Side-chain swaps in a minibinder against a UPF0102 protein

The target is UPF0102 protein SAMN05880556_103358, from Alphaproteobacteria.

Target sequence: MRARSNWGREAVGKTRNRIDRRRAERLGRLAELACRLVLWLKGYRILATRLRLPVGEIDIIAAKGRVLAVVEVKARASLPQALAALPQTSWRRRHAAISHFVARRPHLGHHAIRFDLMVVLPRRLPRHIKDVWRLEN

Starting binder sequence: MSERERKAARVKRLADRFAERYQSPDASEDEAMDLLYRLLTALDTVPRAEGIAAARDLERQINR

Structure prediction before any mutation:
């Protein structure tokens, strides 16, 4: 039969997965830093990055005036690929996370929450697409 | 050179270097991240209007 136990394959798989994971983490960090630059340029103040809660997760929380933007970062090869992925995003988890974040920060209660997408294409600055999702009543 | 002028010059240098390296196929991802991190830090040291001017020039260079 095919071979031996998974010991050799697992070891090779771990090394490969670790290298791929490191690269994915680097690309994600670069994408997020680029998004922070564009948000800064547009007058936003970054309140949090990489928020991870049991109820949900958010890539970037940023404020400008009376708007509290919940930003999802998508790094893709092209704009159509990024937009095609939009229906797959669990915006309800982002909504749950921002609700929890605001509940513990009373000064944010007056802000209007907006869900935004930022698309990061190769060697381009991110494109910022506002108001891509709303909670249905 | 005043402290304000020195900080503005640093922002411009970092923005120019980032634009060059970010578009280069030879530059590493680590290099681009280091420059961008330094640029974001430097932007906090200047009046917003001056930082915006430098960042808009950078945006035009990259996203033509």
């Amino acid at each position: 039969m095919r071979a031996r136990s998974n010991w050799g394959r697992e070891a090779v798989g771990k090394t490969r997965n670790r290298i791929d994971r490191r690269r994915a983490e680097r690309l994600g960090r670069l994408a997020e830093l680029a998004c922070r630059l564009v948000l800064w340029l547009k007058g936003y103040r970054i309140l949090a990055t990489r928020l991870r809660l049991p109820v949900g997760e958010i890539d970037i929380i940023a404020a400008k005036g009376r708007v509290l933007a919940v930003v999802e970062v998508k790094a893709r090869a092209s704009l159509p690929q990024a937009l095609a992925a939009l229906p797959q995003t669990s915006w309800r988890r982002r909504h749950a996370a921002i609700s929890h974040f605001v509940a513990r920060r009373p000064h944010l209660g007056h802000h209007a929450i907006r869900f935004d997408l930022m698309v990061v294409l190769p060697r381009r600055l991110p494109r910022h697409i506002k108001d891509v999702w709303r909670l249905e009543n | 050179m005043s402290e304000r002028e020195r900080k503005a010059a640093r922002v411009k240098r970092l923005a120019d270097r980032f634009a060059e390296r970010y578009q280069s196929p030879d530059a590493s991802e680590d290099e681009a991240m280091d420059l961008l991190y330094r640029l974001l830090t430097a932007l906090d040291t200047v009046p917003r209007a001056e930082g915006i001017a430098a960042a808009r020039d950078l945006e035009r260079q990259i996203n033509r």

All structures here are predicted, and every binding outcome is computed from them rather than measured.

1. With M33I, the binder is predicted to hold the target more firmly. In the binder's second helix, isoleucine lies against the same target residues as methionine: R26, R29, L30 and L33. Binder I62 loses a backbone hydrogen bond to target R124, so the contacts do not explain the gain, though a stiffer side chain may help. The swap is kept.

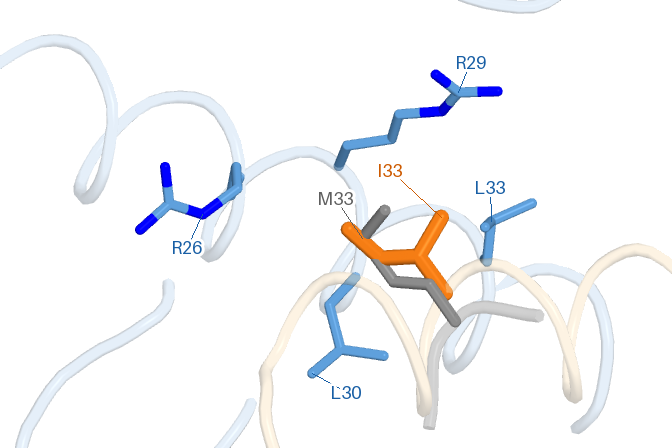
M33I beside target R26, R29, L30 and L33, with the old side chain gray, the new one orange and the target's residues blue. Throughout, dashed lines are the polar contacts of just the one model drawn; a bond that most other predictions lack is treated as absent in the text.

2. In mutant A55M, predicted binding is about that of the running best. Alanine in the binder's third helix touches target L41, and methionine reaches L37 as well. The extra nonpolar contact brings no clear benefit, and A55 stays.

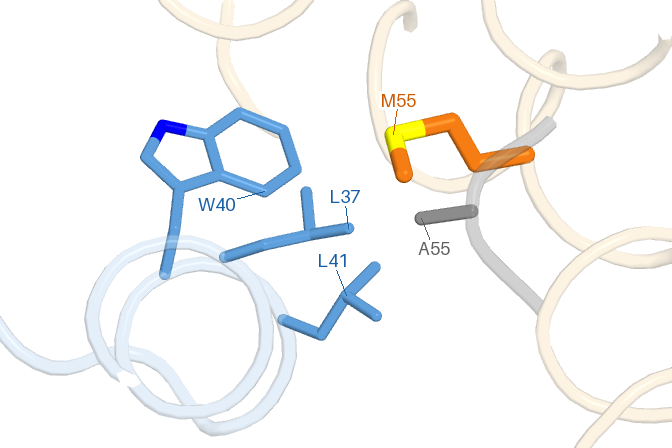
A55M with target L37, W40 and L41.

3. What L40V does to modelled binding is weaken it greatly. The leucine, in the binder's second helix, rests on target L33, R36 and L37; with valine, no reliable bound arrangement emerges. The shorter, branched side chain probably cannot span this patch. L40 is retained.

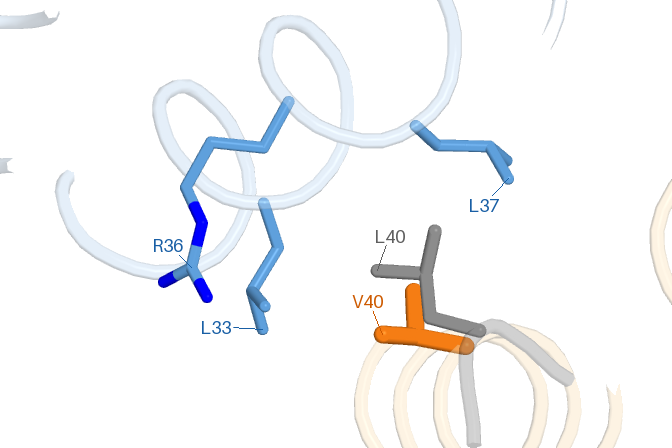
L40V with target L33, R36 and L37.

4. The D30S change seems to hurt predicted binding. Aspartate in the binder's second helix forms a salt bridge with target R26, which serine only grazes. Losing the charge pair is the likely cost, despite new contact between binder E29 and target R23. D30 remains.

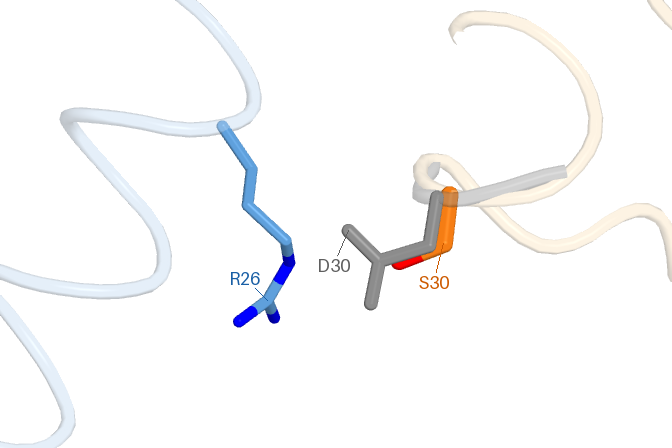
D30S with target R26.

5. With E29I, the binder is expected to grip more firmly. Glutamate in its second helix forms a salt bridge with target R23 and touches L27. Isoleucine gives up the bridge but lies against R23, R26 and L27, while binder I62 regains its hydrogen bond to target R124. Covering leucine and the arginines' nonpolar stems apparently outweighs this charge pair. The swap joins the running best.

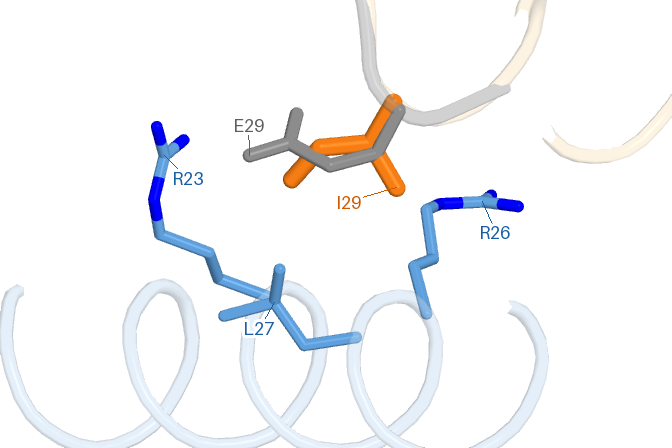
E29I with target R23, R26 and L27.

6. In mutant L58M, computed binding is enhanced. Leucine in the binder's third helix scarcely reaches target L37, whereas methionine settles against it. The longer, flexible chain plausibly closes a gap over this hydrophobic residue, and it is carried forward.

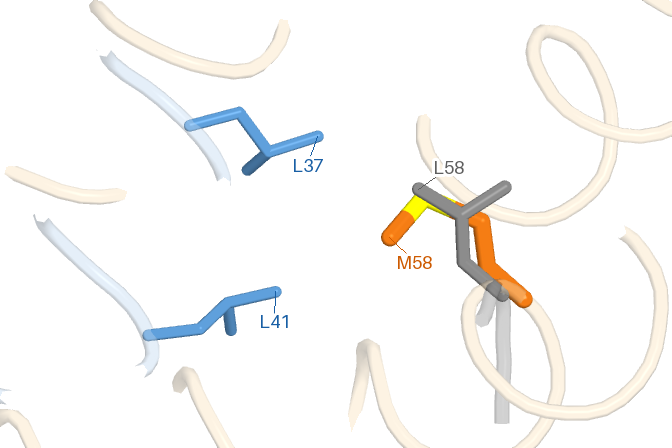
L58M with target L37 and L41.

7. What L36E does to predicted binding is weaken it severely. This leucine in the binder's second helix covers target L33, A34 and L37, and glutamate leaves no dependable model of the complex. Burying a charge among nonpolar residues is the probable cause. The swap is discarded.

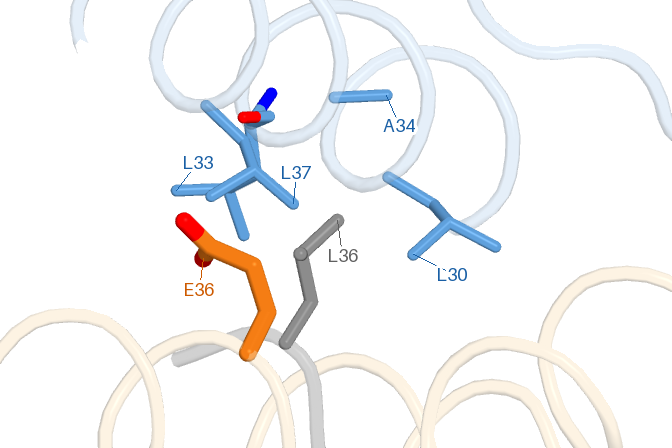
L36E with target L30, L33, A34 and L37.

8. The Q23T+N63P change seems to help modelled binding. In the binder's first helix, threonine only brushes target R123, as glutamine does. In the binder's tail, asparagine makes a backbone hydrogen bond to target R124 and touches L125; proline instead rests on R124 and bonds backbone to backbone with L125. Binder R48 gains a hydrogen bond to the backbone of target Y44, and binder I52 and E59 gain contact with target L41. Proline may steady the tail, but neither swap can be credited separately. Both are kept.

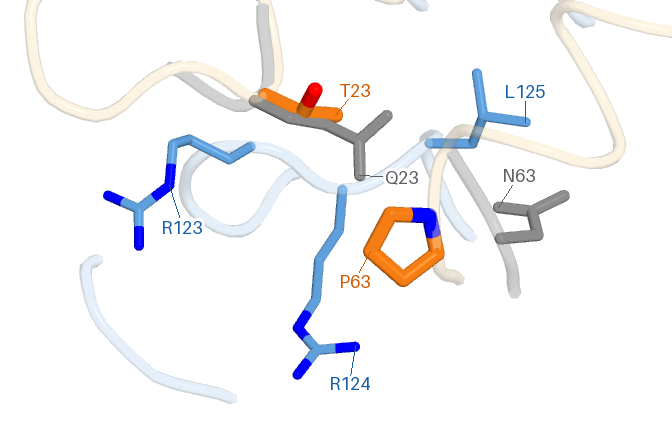
Q23T+N63P with target R123, R124 and L125.

9. With Y22L+I33M, the binder is predicted to hold less firmly. Tyrosine in its first helix touches target L30, R123 and R124 and hydrogen-bonds to the R124 backbone; leucine keeps only the packing on the arginines. Methionine adds contact with target L33, although it was the less favored residue in trial 1. Binder T23 gains a backbone hydrogen bond to target R123, while binder P63 loses its bond to target L125. Either swap could be responsible, and neither is adopted.

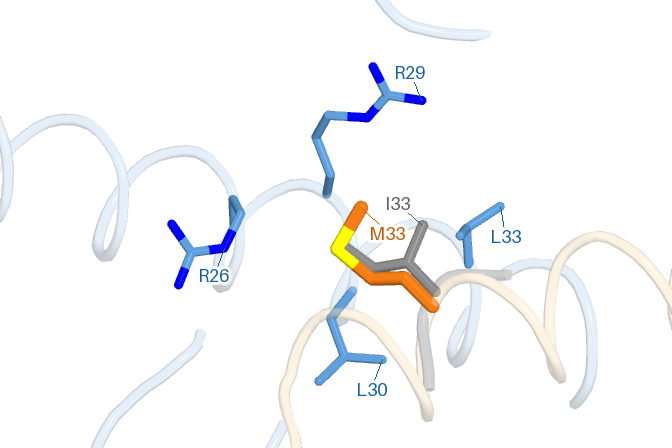
I33M with target R26, R29, L30 and L33.

10. In mutant L43I+R48E, predicted binding is sharply diminished. Isoleucine in the binder's second helix still meets target W40. Arginine in its third helix lies against target W40 and G43 and hydrogen-bonds to the backbones of W40 and Y44, whereas glutamate merely skims W40. Binder L39 also loses target L37. The lost hydrogen bonds are a plausible cause, but this pair cannot establish that. Both swaps are dropped.

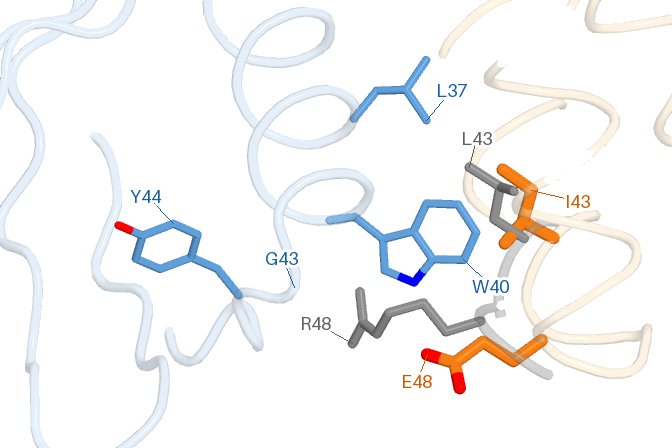
L43I+R48E with target L37, W40, G43 and Y44.

11. What L43V does to computed binding is leave it much as it is. Valine, like leucine, sits against target W40, suggesting that a smaller nonpolar side chain suffices beside this ring. The running best keeps L43.

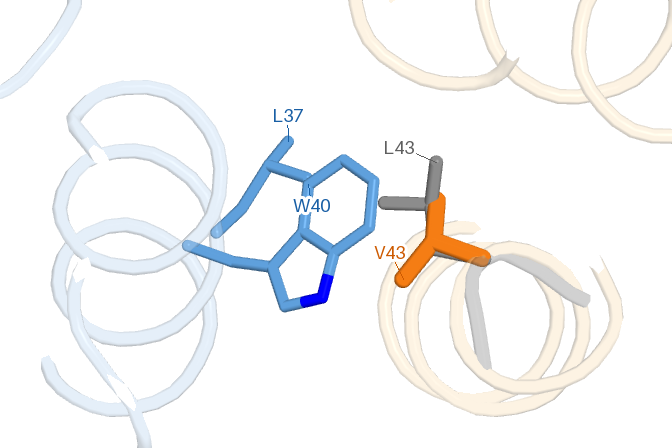
L43V with target L37 and W40.

12. The E59Q change seems to do little to predicted binding. Both side chains, in the binder's third helix, rest on target L41. That contact presumably uses their shared carbon stem and needs no charge. E59 stays.

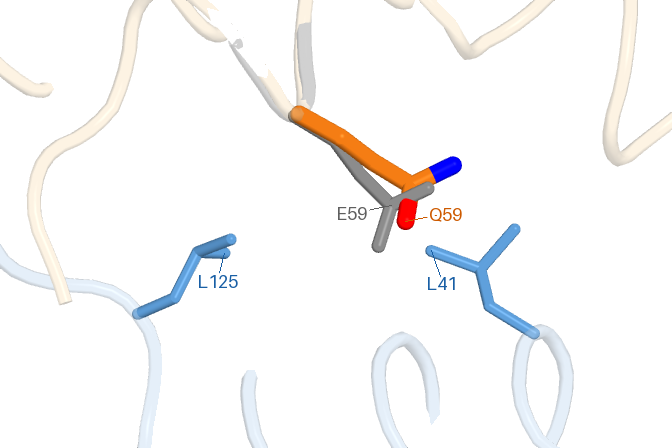
E59Q with target L41 and L125.

13. With L36A, the binder is expected to hold about as firmly. Alanine keeps target L33 but releases A34 and L37. The interface rearranges: binder F18 reaches target L30 and L37, and binder Y22 reaches target A34, while binder L40, M58 and E59 lose contacts. The aromatic neighbors may compensate, so shrinking this side chain appears more tolerable than charging it. L36 is retained.

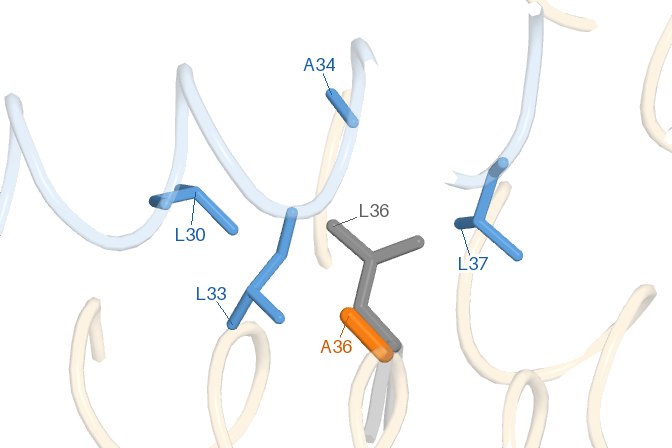
L36A with target L30, L33, A34 and L37.

14. In mutant R48Y, modelled binding is preserved. Tyrosine keeps arginine's contact with target W40 and G43, and hydrogen-bonds to the backbones of L41 and G43 in place of W40 and Y44. A large hydrogen-bond donor thus appears to serve even without a positive charge. R48 remains.

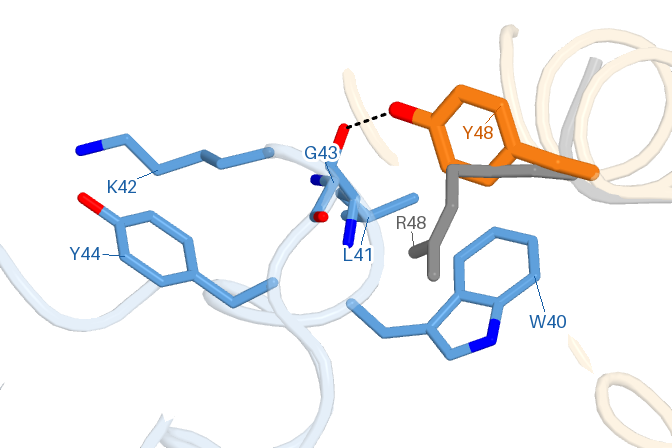
R48Y with target W40, L41, K42, G43 and Y44.

15. What I29Y does to predicted binding is leave it roughly unchanged. In the running best, isoleucine touches target R26 and L27; tyrosine extends to R23 and L30 too. Either seems to supply enough nonpolar surface, and wider coverage adds no clear benefit. I29 stays.

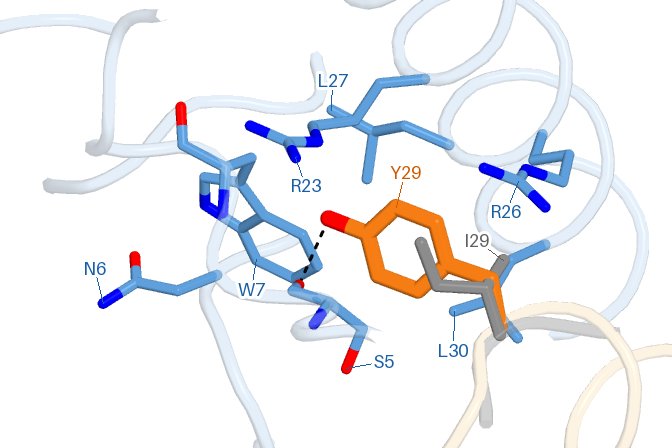
I29Y with target S5, N6, W7, R23, R26, L27 and L30.

16. The L40F change seems to make little difference to computed binding. Phenylalanine keeps target R36 and L37 but leaves L33, which binder Y37 now touches while hydrogen-bonding to target R29. Set beside valine's result, this suggests that the position needs at least leucine's reach. The swap is not carried forward.

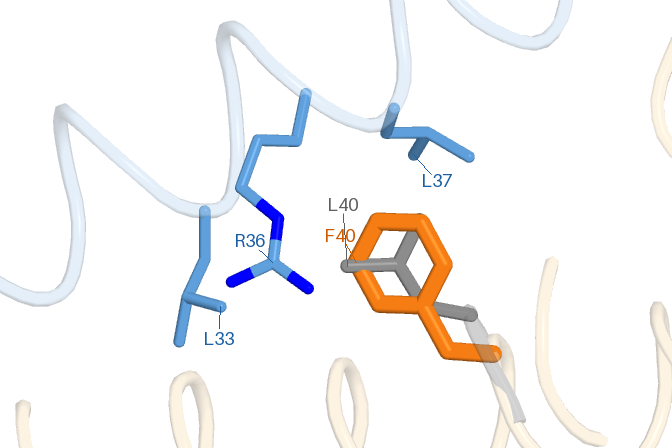
L40F with target L33, R36 and L37.

17. With L36F+I52L, the binder is predicted to hold far less firmly. Phenylalanine adds target L30 to the contacts with L33, A34 and L37, and leucine in the binder's third helix touches target W40 as well as L41. These broader contacts do not explain the loss. Crowding is possible, but the effects of the two swaps cannot be separated. Neither is kept.

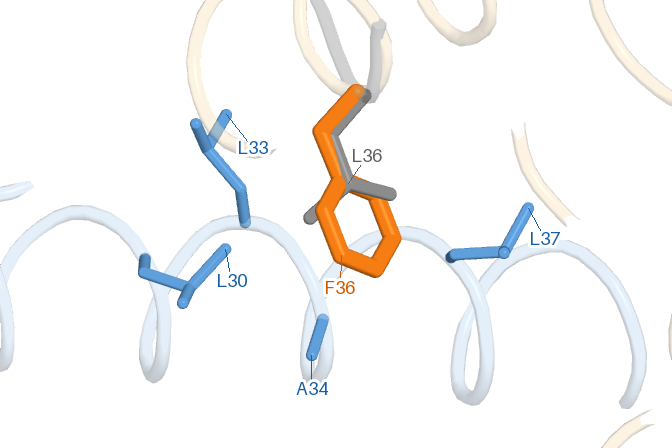
L36F with target L30, L33, A34 and L37.

18. In mutant R48E, predicted binding is greatly diminished. Glutamate again only skims target W40, losing G43 and the hydrogen bonds to the W40 and Y44 backbones. Unlike arginine or tyrosine, a carboxylate cannot donate to backbone carbonyls and probably repels them. This swap alone could therefore account for the drop in trial 10. R48 is retained.

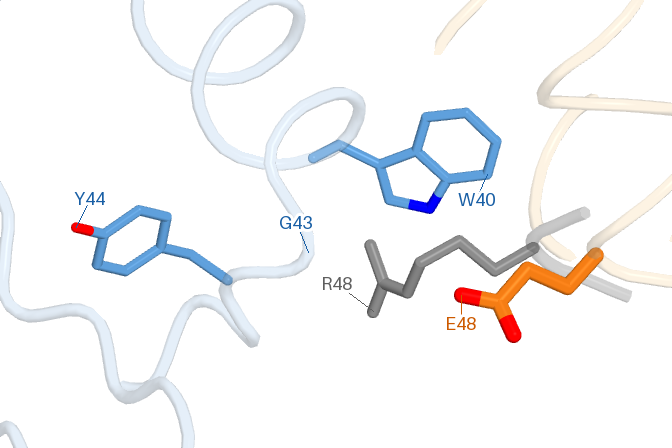
R48E with target W40, G43 and Y44.

The best design overall is that of trial 8, which carries Q23T+E29I+M33I+L58M+N63P. It is predicted to bind far better than the start, and its interface is modelled with confidence.

Final binder sequence: MSERERKAARVKRLADRFAERYTSPDASIDEAIDLLYRLLTALDTVPRAEGIAAARDMERQIPR

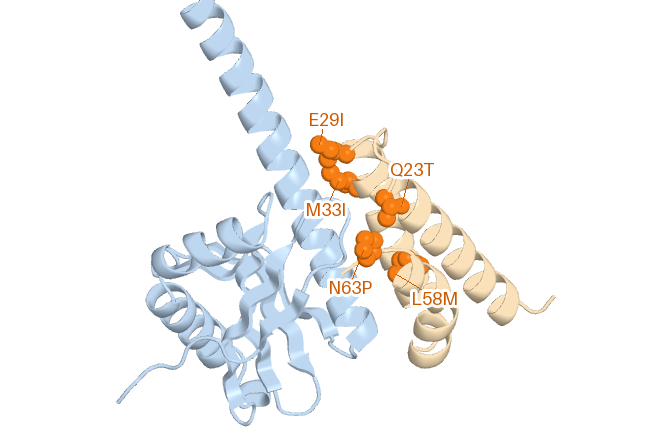
The whole final complex, with the target pale blue, the binder pale orange and the side chains that differ from the start as orange spheres.

The predictions favor a binder that covers the target's helical stripe of L27, L30, L33, L37, W40 and L41 with nonpolar side chains. On the binder, that means isoleucine or tyrosine at 29, isoleucine at 33, leucine or alanine at 36, leucine or phenylalanine at 40, leucine or valine at 43, and methionine at 58. Around this core, they favor binder D30 paired with target R26, and arginine or tyrosine at binder position 48 to bond with the target backbone near W40. Binder Y22 and P63 engage the target's R123–L125 loop, although swaps at those positions are tested only in pairs.

The predictions argue most strongly against glutamate at binder position 36 or 48, valine at 40, and the L36F+I52L combination. Serine at 30 and the Y22L+I33M pair are also disfavored. Extra contact alone, as with A55M or I29Y, does not assure stronger predicted binding.